Two arginines on one helix, beside a patch of phenylalanine, proline and leucine, pose a mixed chemical problem: a binder has to replace the water around charged groups while also covering a greasy surface. This site belongs to the CRISPR-associated endoribonuclease Cas2 from Neisseriaceae, and the binder is an antibody Fv. All structures and binding effects here are computed predictions, so experiments might show something different.

Target sequence: MRHLIAYDIADPHRLQKAHRYLAQQAVPLQNSVFLHIGSRAEARNCFDTLCKMLDAKQDDLRFYPLPNGSIIRTLGKTTLPDGIILGDTGI

Starting design: VH: EVQLVQSGAEVKKPGSSVKVSCKASGYTFTDYYMHWVRQAPGQGLEWIGEIMPEGSVANYNQKFKDRATLTVDKSTSTAYMELSSLRSEDTAVYYCARGVEGTVIDAGLAIWGQGTLVTVSS VL: DIQMTQSPSSVSASVGDRVTITCKASQGIDKELAWYQQKPGKSPKLLIYAANTLASGVPSRFSDSGSGTDFTLTISSLQPEDFATYFCQQYYDDTWTFGGGTKVEIK

Predicted starting complex, target first:
């Protein structure tokens, strides 16, 4: 399963904590946007863990399911991993 | 009131296809996964797959991935399940069901359609 | 796929009895289990999900317990409307699977 994870975190400490966790679990696409590739259980655990770090009144966290073979188009230089940009399986 | 209304019973020949419809009302169609489950006569329940209407993102039980196709029409709030290469063992009641939780990751099947009997016989 | 094994396959009981149904997963599923009730000719009805979350309108005589692999549905005092078939279902895995069902019958 593929999910696009997007967030807007008001507190710098919570932001840093969430970013460190996501860097271990997912592929960074751009600032505050990650691609999570995993099982349903892995995606649920990722979401639940992030919810424990965040403040529901001040922060925004979103998981969007993506079709297999979604294509990413870019402008500018990017540090996306190999395979994310190539072919219909870029994500 | 949340409702899922399915198309009527169908009788099919082996090797043909069937497409069952499920019209949703009473909730925001694009906020919830739609699931499909079947039940052979006198048997248990079998999950076919799920689709998120927003983006048409489908996940399938591996058993059905080569024969089942899940689609939606957002303009009519209707989900569809098509099963191809039908056999006699595909005779079952087919249910659509809406998940408990909106948007992200589902936790069971809260609202069920009335079921559609599909009979496959020669 | 995660196999869900229900027992017993049927139980005969009287109104007022305590009924216990078990469900065993072939691997750990944390608390990601749901219970359904189905009457003949009807669609399944969700009873419980997420480790003791009662679905809307479900009576408090229904409860579940367990985590990991072993789960139990309990009907504390059986009512006439509770004679039905009960299914467990895991929603932990990418493919969802159901137990074989337990028929609760009048003794």
């Amino acid at each position: 399963m593929r999910h696009l994870i997007a967030y807007d975190i008001a507190d710098p400490h919570r932001l840093q904590k969430a970013h460190r966790y996501l860097a271990q679990q997912a592929v960074p696409l751009q600032n505050s946007v990650f691609l999570h590739i995993g099982s349903r259980a892995e995606a649920r655990n990722c979401f639940d863990t992030l919810c424990k770090m965040l403040d529901a009144k001040q922060d925004d966290l979103r998981f969007y399911p993506l079709p297999n073979g979604s294509i990413i188009r870019t402008l500018g230089k990017t540090t996306l991993p190999d395979g994310i940009i190539l072919g219909d399986t870029g994500i | 009131e949340v409702q899922l209304v399915q198309s009527g019973a169908e009788v099919k020949k082996p090797g043909s296809s069937v497409k069952v419809s499920c019209k949703a009302s009473g909730y925001t169609f694009t906020d919830y996964y739609m699931h499909w489950v079947r039940q052979a006569p006198g048997q248990g329940l079998e999950w076919i797959g799920e689709i998120m209407p927003e983006g048409s993102v489908a996940n399938y039980n591996q058993k059905f991935k080569d024969r089942a196709t899940l689609t939606v029409d957002k303009s009519t709030s209707t989900a569809y399940m098509e099963l191809s290469s039908l056999r006699s063992e595909d005779t079952a009641v087919y249910y659509c069901a809406r998940g408990v939780e909106g948007t992200v990751i589902d936790a069971g099947l809260a609202i069920w359609g009335q079921g559609t009997l599909v009979t496959v016989s020669s | 796929d995660i196999q869900m094994t229900q027992s017993p396959s049927s139980v005969s009981a009287s109104v007022g009895d305590r009924v216990t149904i078990t469900c065993k997963a072939s691997q750990g599923i944390d608390k990601e289990l749901a219970w359904y009730q189905q009457k003949p000719g009807k669609s399944p009805k969700l009873l419980i999900y997420a480790a003791n979350t009662l679905a809307s309108g479900v009576p408090s005589r229904f409860s579940d317990s367990g985590s990991g692999t072993d789960f139990t549905l309990t009907i504390s005092s059986l009512q006439p409307e509770d004679f039905a078939t009960y299914f467990c279902q895991q929603y932990y895995d990418d493919t969802w699977t159901f137990g074989g069902g337990t028929k609760v019958e009048i003794k």

Antibody residues carry H: for the heavy chain or L: for the light chain, and target residues have no prefix. Numbering is sequential along each chain.

In the starting model, the target's R40 forms a salt bridge with H:E50 and lies against CDR-L3, while R44 sits between CDR-H3 and the light chain. The heavy chain covers the nonpolar F47, F63, P65, L66 and P67.

## Step 1: H:Y33F + H:I105L

H:Y33 in CDR-H1 only grazes the target's histidine H3 and P65, while H:I105 in CDR-H3 rests against A43 and R44. The variant is predicted to bind worse than the start. It has no reliable modelled pose, so contacts cannot show whether the missing hydroxyl or the shifted side-chain branch is responsible.

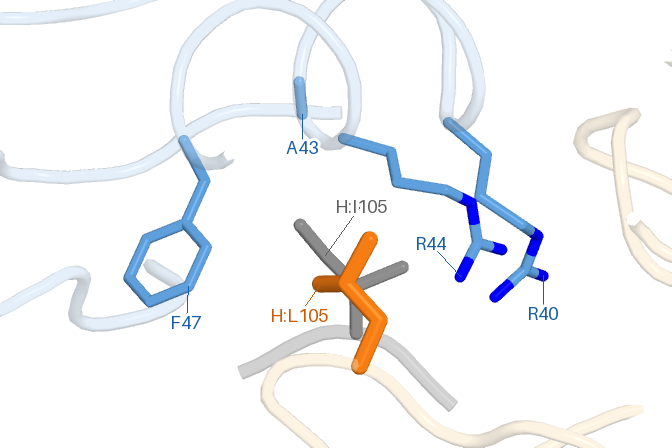
H:I105L overlaid on the earlier pose, with the old side chain in gray, the new one in orange and target residues R40, A43, R44 and F47 in blue. Only one of the repeated predictions is pictured each time, with dashes for its possible hydrogen bonds; the description keeps to bonds found in a majority of the models.

## Step 2: H:M52V + L:D93Q

H:M52 in CDR-H2 lies against P65, and L:D93 in CDR-L3 hydrogen-bonds to R40 through its backbone. The predicted effect is strongly negative, and the antibody's placement becomes uncertain. Valine may be too short to reach P65, or removing a negative charge near R40 may be costly.

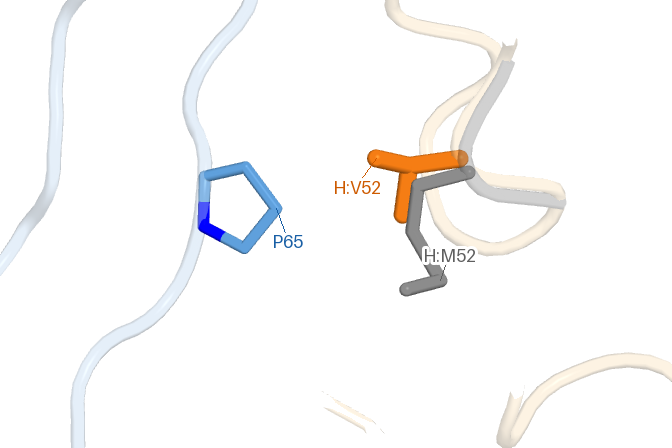
H:M52V beside target P65, overlaid on the earlier pose.

## Step 3: H:T103E + H:D106T

These mutations move a negative charge along CDR-H3, where H:T103 brushes F63 and the backbone of H:D106 hydrogen-bonds to R44. The pair is predicted to bind far worse, with no dependable structure to inspect. A carboxylate plausibly suits the arginine's surroundings better than the edge of an aromatic patch.

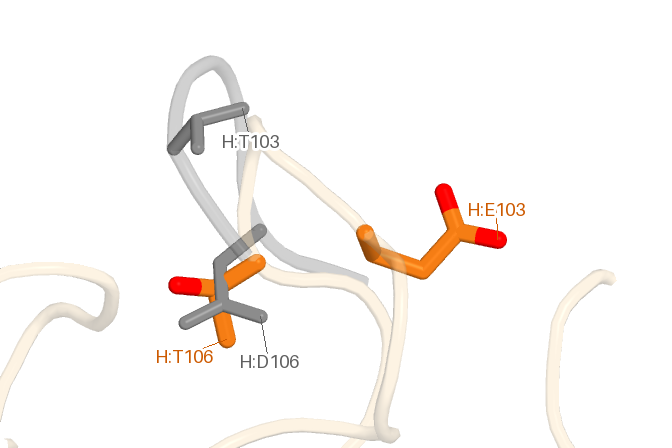
H:T103E + H:D106T overlaid on the earlier pose, with no target residue near enough to draw.

## Step 4: H:I105L + L:D93N

H:I105 touches A43 and R44, and the main chain of L:D93 bonds to R40. Replacing each with a close relative has a large negative predicted effect. The new contacts are unresolved, but similar size need not mean similar behavior: leucine branches at a different carbon, and asparagine lacks aspartate's charge.

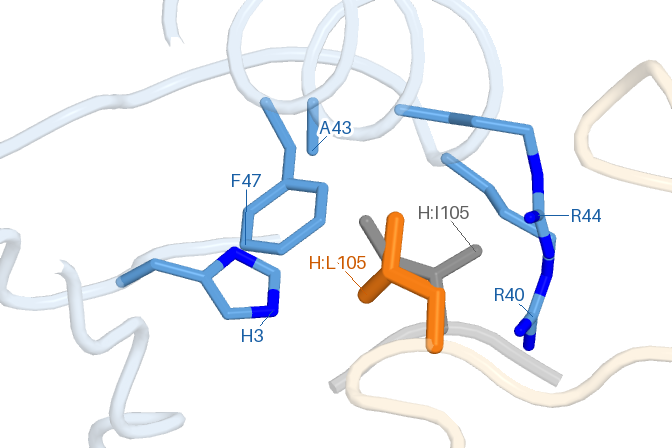
H:I105L among target H3, R40, A43, R44 and F47.

## Step 5: H:V57L + L:D94N

H:V57 in CDR-H2 covers P65, L66 and P67. L:D94 in CDR-L3 touches M1 and S39 and hydrogen-bonds with R40, involving the backbones of both residues. This variant is predicted to bind much worse and cannot be placed with confidence. Crowding at the proline loop and loss of charge are both possible causes. The start remains the best design so far.

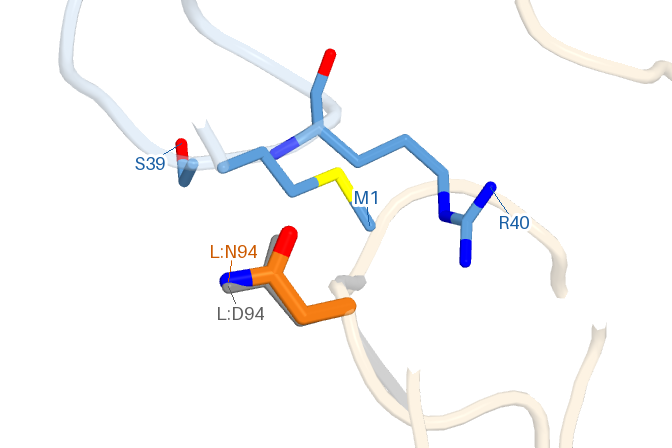
L:D94N near target M1, S39 and R40, overlaid on the earlier pose.

## Step 6: H:V104P + L:E32D

H:V104 in CDR-H3 sits against F47 and F63, while L:E32 in CDR-L1 lies along R44 and forms a salt bridge with it. The predicted effect is positive, and both mutations are carried forward.

The new residues keep the same partners. Elsewhere, H:Y33 settles onto P65 and H:N59 loses touch with M1. Proline may stiffen the loop while offering a nonpolar ring to the phenylalanines, and the shorter aspartate may hold R44 with less flexibility to give up. Their contributions cannot be separated.

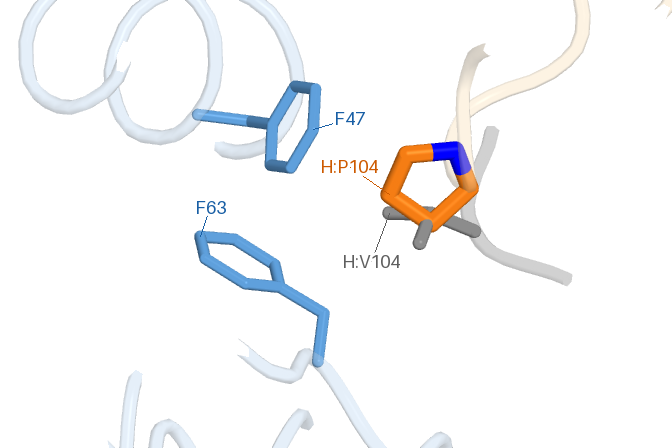
H:V104P beside target F47 and F63.

## Step 7: L:D30K

L:D30 in CDR-L1 has no steady contact with the target. With its charge reversed, the antibody is predicted to bind better and becomes the best design so far. Lysine only skims N45, and H:N59 regains M1. These contacts hardly explain the gain, which may reflect a change in charge balance around the loop.

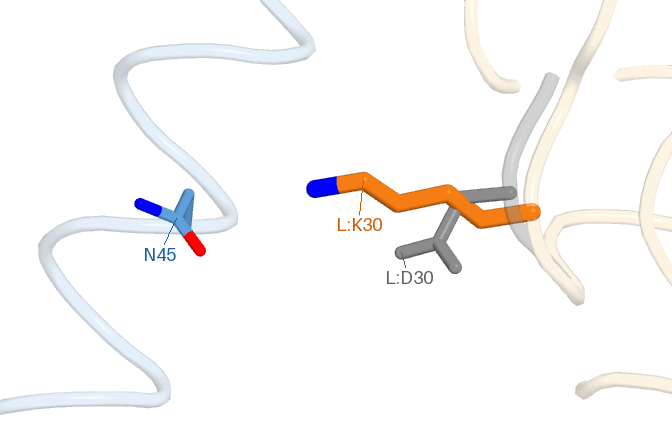
L:D30K near target N45.

## Step 8: L:D94N

L:D94, which touches M1 and S39 and hydrogen-bonds with R40, now changes alone. The predicted effect is strongly negative. Asparagine keeps the M1 contact and the hydrogen bonds but loses S39. Since so much survives, the negative charge probably matters, sitting as it does near an arginine and the start of a helix.

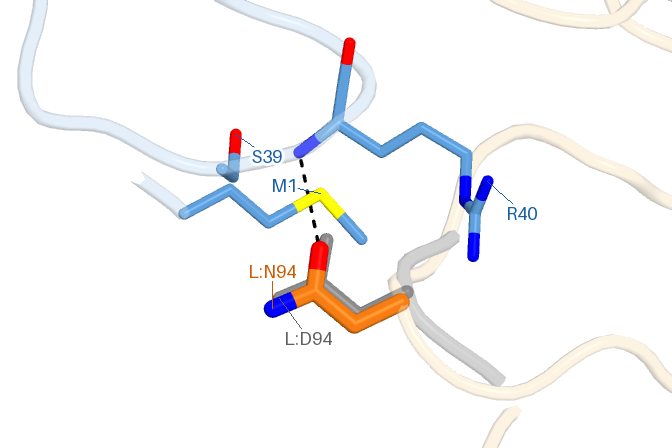
L:D94N with target M1, S39 and R40.

## Step 9: H:N59W + H:I105Q

H:N59 in CDR-H2 touches M1. In the best design so far, H:I105 nestles against H3, A43 and R44, with a backbone hydrogen bond to R44. The variant is predicted to bind far worse, and no trustworthy pose emerges. Tryptophan may be too bulky, or glutamine may bury a polar group without a partner.

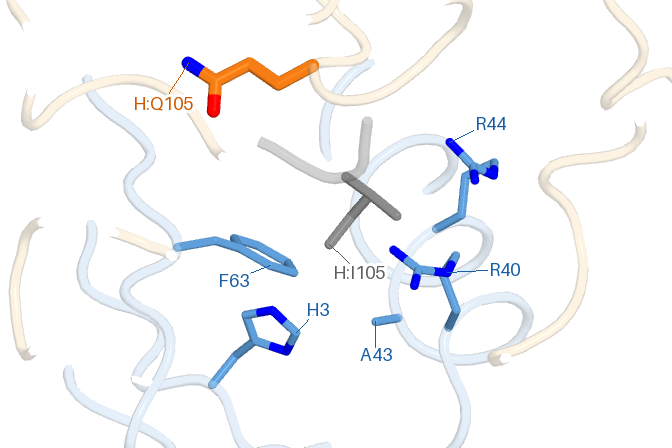
H:I105Q overlaid on the earlier pose, among target H3, R40, A43, R44 and F63.

## Step 10: H:Y33I + L:D94E

H:Y33 rests on P65, and L:D94 meets M1, S39 and R40. Changing both has a large negative predicted effect and leaves the binding geometry in doubt. Isoleucine lacks the flat face that suits a proline ring, while glutamate keeps the charge but may carry it too far out.

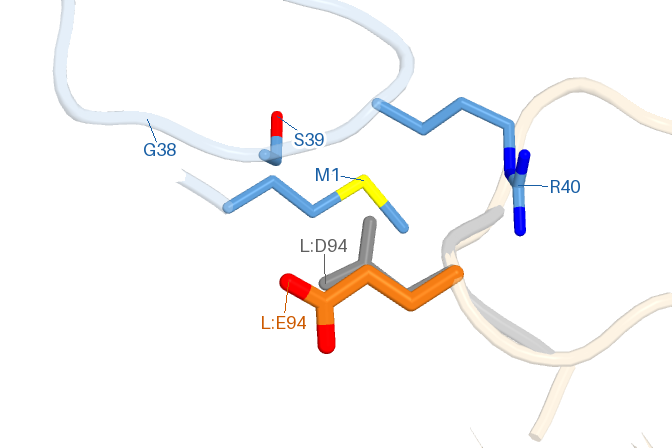
L:D94E overlaid on the earlier pose, near target M1, G38, S39 and R40.

## Step 11: L:W96Q

L:W96 in CDR-L3 lies against R40. With glutamine there, the antibody is predicted to bind much worse. The model gives no firm picture of the new contacts. An indole ring offers arginine a broad surface and possible cation–π attraction, which a small amide probably cannot replace.

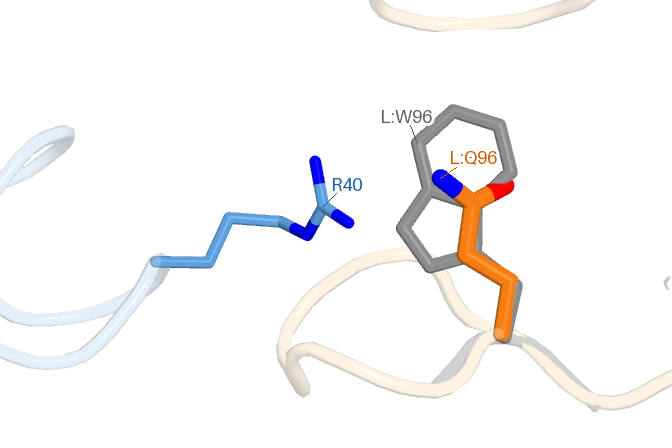
L:W96Q beside target R40, overlaid on the earlier pose.

## Step 12: H:T103Y

H:T103 now makes only glancing contact with F47. The predicted effect of tyrosine is strongly negative, and the complex is no longer modelled with confidence. The large ring may crowd the interface or disturb CDR-H3, a reminder that light contact need not mean spare room.

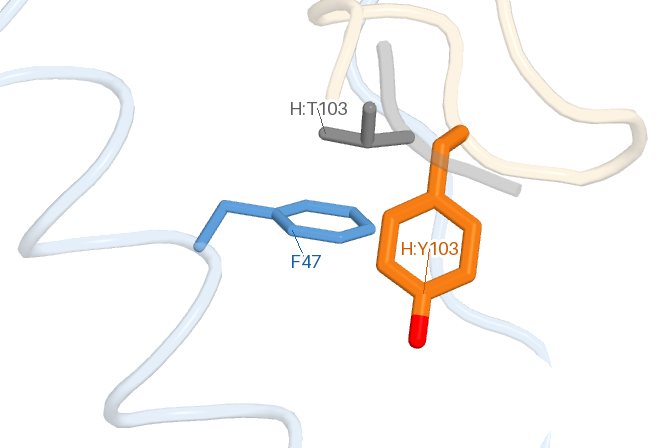
H:T103Y near target F47.

## Step 13: H:Y33D + H:I105L

H:Y33 covers P65, and H:I105 fits against H3, A43 and R44. This pair is predicted to bind far worse, without a well-defined pose. Aspartate is probably a poor partner for nonpolar P65. Every variant containing H:I105L has lost ground, but each carries a second mutation, so leucine's own effect is unknown.

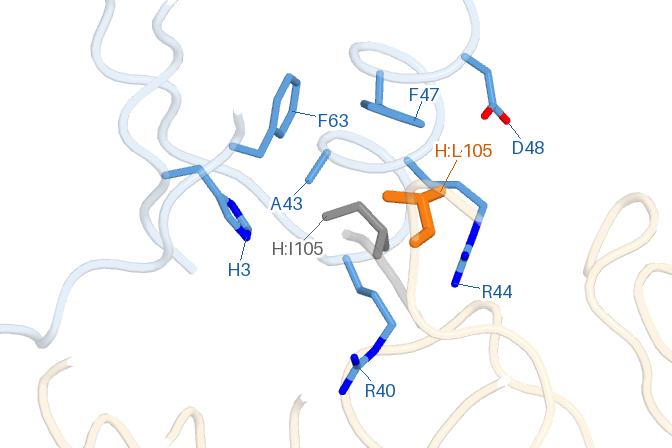
H:I105L overlaid on the earlier pose, with target residues including H3, A43 and R44.

## Step 14: H:I105Y + L:W96D

These mutations replace a neighbor of each arginine: H:I105 contacts R44 along with H3 and A43, and L:W96 flanks R40. The predicted effect is strongly negative.

The antibody adopts a different pose. L:D96 forms a salt bridge with R40, while H:Y105 touches A41, R44, N45 and D48 and hydrogen-bonds to D48. These attractive-looking contacts apparently do not make up for the original fit.

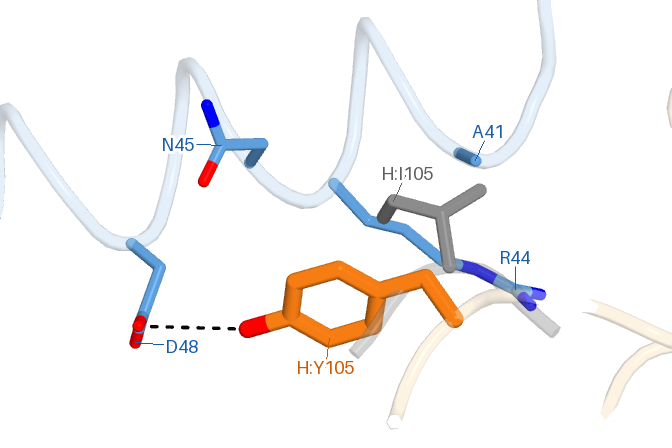
H:I105Y with target A41, R44, N45 and D48, the old binder overlaid on the new pose.

## Step 15: H:M52Y + L:Y91S

H:M52 touches P65, while L:Y91 in CDR-L3 leans on R44 and bonds to it through the backbone. The variant is predicted to bind better, and both mutations join the best design so far.

H:Y52 stays on P65. L:S91 keeps the backbone bond and trades the ring's packing for an added hydrogen bond to R44. A small hydroxyl side chain may satisfy this arginine better, and an aromatic face may suit the proline. Either or both could supply the gain.

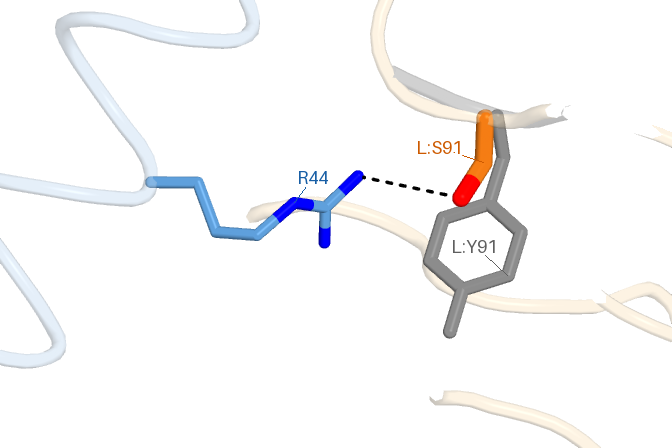
L:Y91S beside target R44.

## Step 16: L:D32E + L:W96L

L:D32 lies against R44 in a salt bridge, and L:W96 borders R40. Restoring glutamate while introducing leucine has a large negative predicted effect.

L:E32 keeps the salt bridge but packs against A41 instead, and L:L96 still touches R40. H:I105 gains F63 and H:A107 gains R44, while L:D94 loses S39. Leucine may be an inadequate substitute for the aromatic ring, though the longer acid could also contribute.

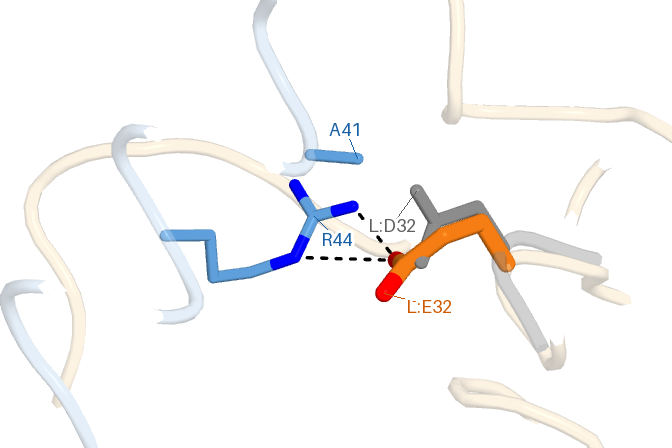
L:D32E with target A41 and R44, the old binder overlaid on the new pose.

## Step 17: L:D94E + L:W96Y

L:D94 and L:W96 both engage R40, and the aspartate also touches M1 and S39. The variant is predicted to bind much worse.

L:Y96 remains against R40. L:E94 keeps its own backbone bond to R40, but loses S39 and bonds to the backbone of M1 in place of that of R40. Although H:A107 gains contact with R44, that arginine loses its packing with L:D32 and the added bond from L:S91, and H:P104 leaves F63. Small changes around R40 thus seem to unsettle the wider interface.

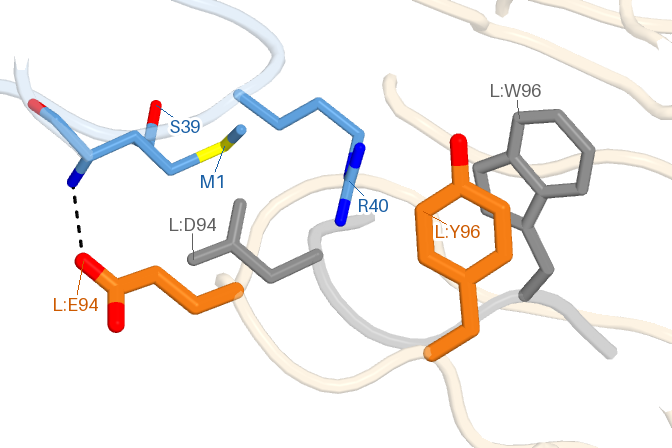
L:D94E + L:W96Y with target M1, S39 and R40.

## Step 18: H:P104F

H:P104 rests on F47 and F63. The predicted effect of phenylalanine is strongly negative. The new ring keeps both partners and also reaches H3 and A43, while H:I105 loses H3. It may compete with its neighbor for space, and the loop may miss proline's rigidity.

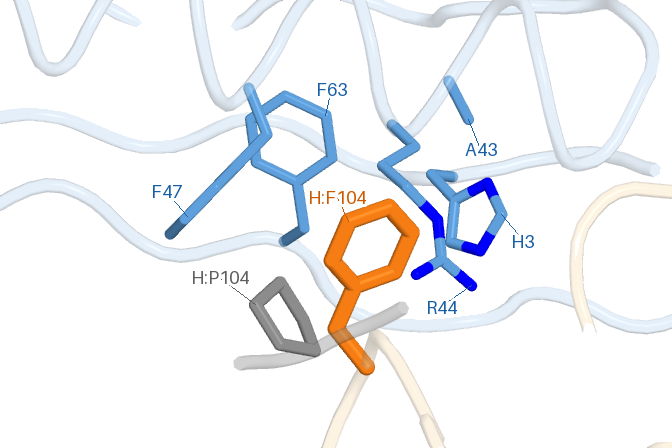
H:P104F among target H3, A43, R44, F47 and F63.

## The resulting design

The best design overall comes from step 15 and carries H:M52Y + H:V104P + L:D30K + L:E32D + L:Y91S. It is predicted to bind far better than the start, with a confidently modelled interface.

Final design: VH: EVQLVQSGAEVKKPGSSVKVSCKASGYTFTDYYMHWVRQAPGQGLEWIGEIYPEGSVANYNQKFKDRATLTVDKSTSTAYMELSSLRSEDTAVYYCARGVEGTPIDAGLAIWGQGTLVTVSS VL: DIQMTQSPSSVSASVGDRVTITCKASQGIKKDLAWYQQKPGKSPKLLIYAANTLASGVPSRFSDSGSGTDFTLTISSLQPEDFATYFCQQSYDDTWTFGGGTKVEIK

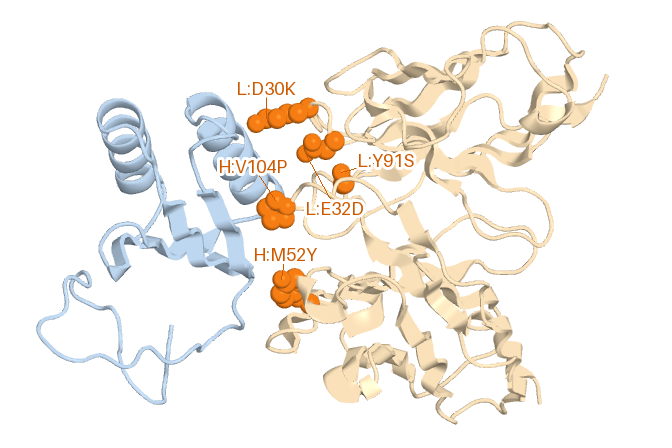
The final complex, with the target in pale blue, the binder in pale orange and side chains that differ from the start as orange spheres.

## What this target wants

The predictions favor a different setting for each arginine. Around R40, they favor the H:E50 salt bridge, tryptophan at L:96 and aspartate at L:94, the last two backed by single mutations. Around R44, they favor a short acid at L:32 and a small hydroxyl at L:91, though each arrived with another mutation, alongside backbone bonds from H:I105 and H:D106.

On the nonpolar side, the preferred set is compact proline at H:104 against F47 and F63, isoleucine at H:105 against the helix, tyrosines at H:33 and H:52 against P65, and valine at H:57 across the proline loop. At the rim, lysine is favored over aspartate at L:30.

The predictions argue against large aromatic rings at H:103 or H:104, against neutralizing L:D94 and probably against lengthening it. They also disfavor giving up the indole of L:W96, even for a residue that still contacts R40.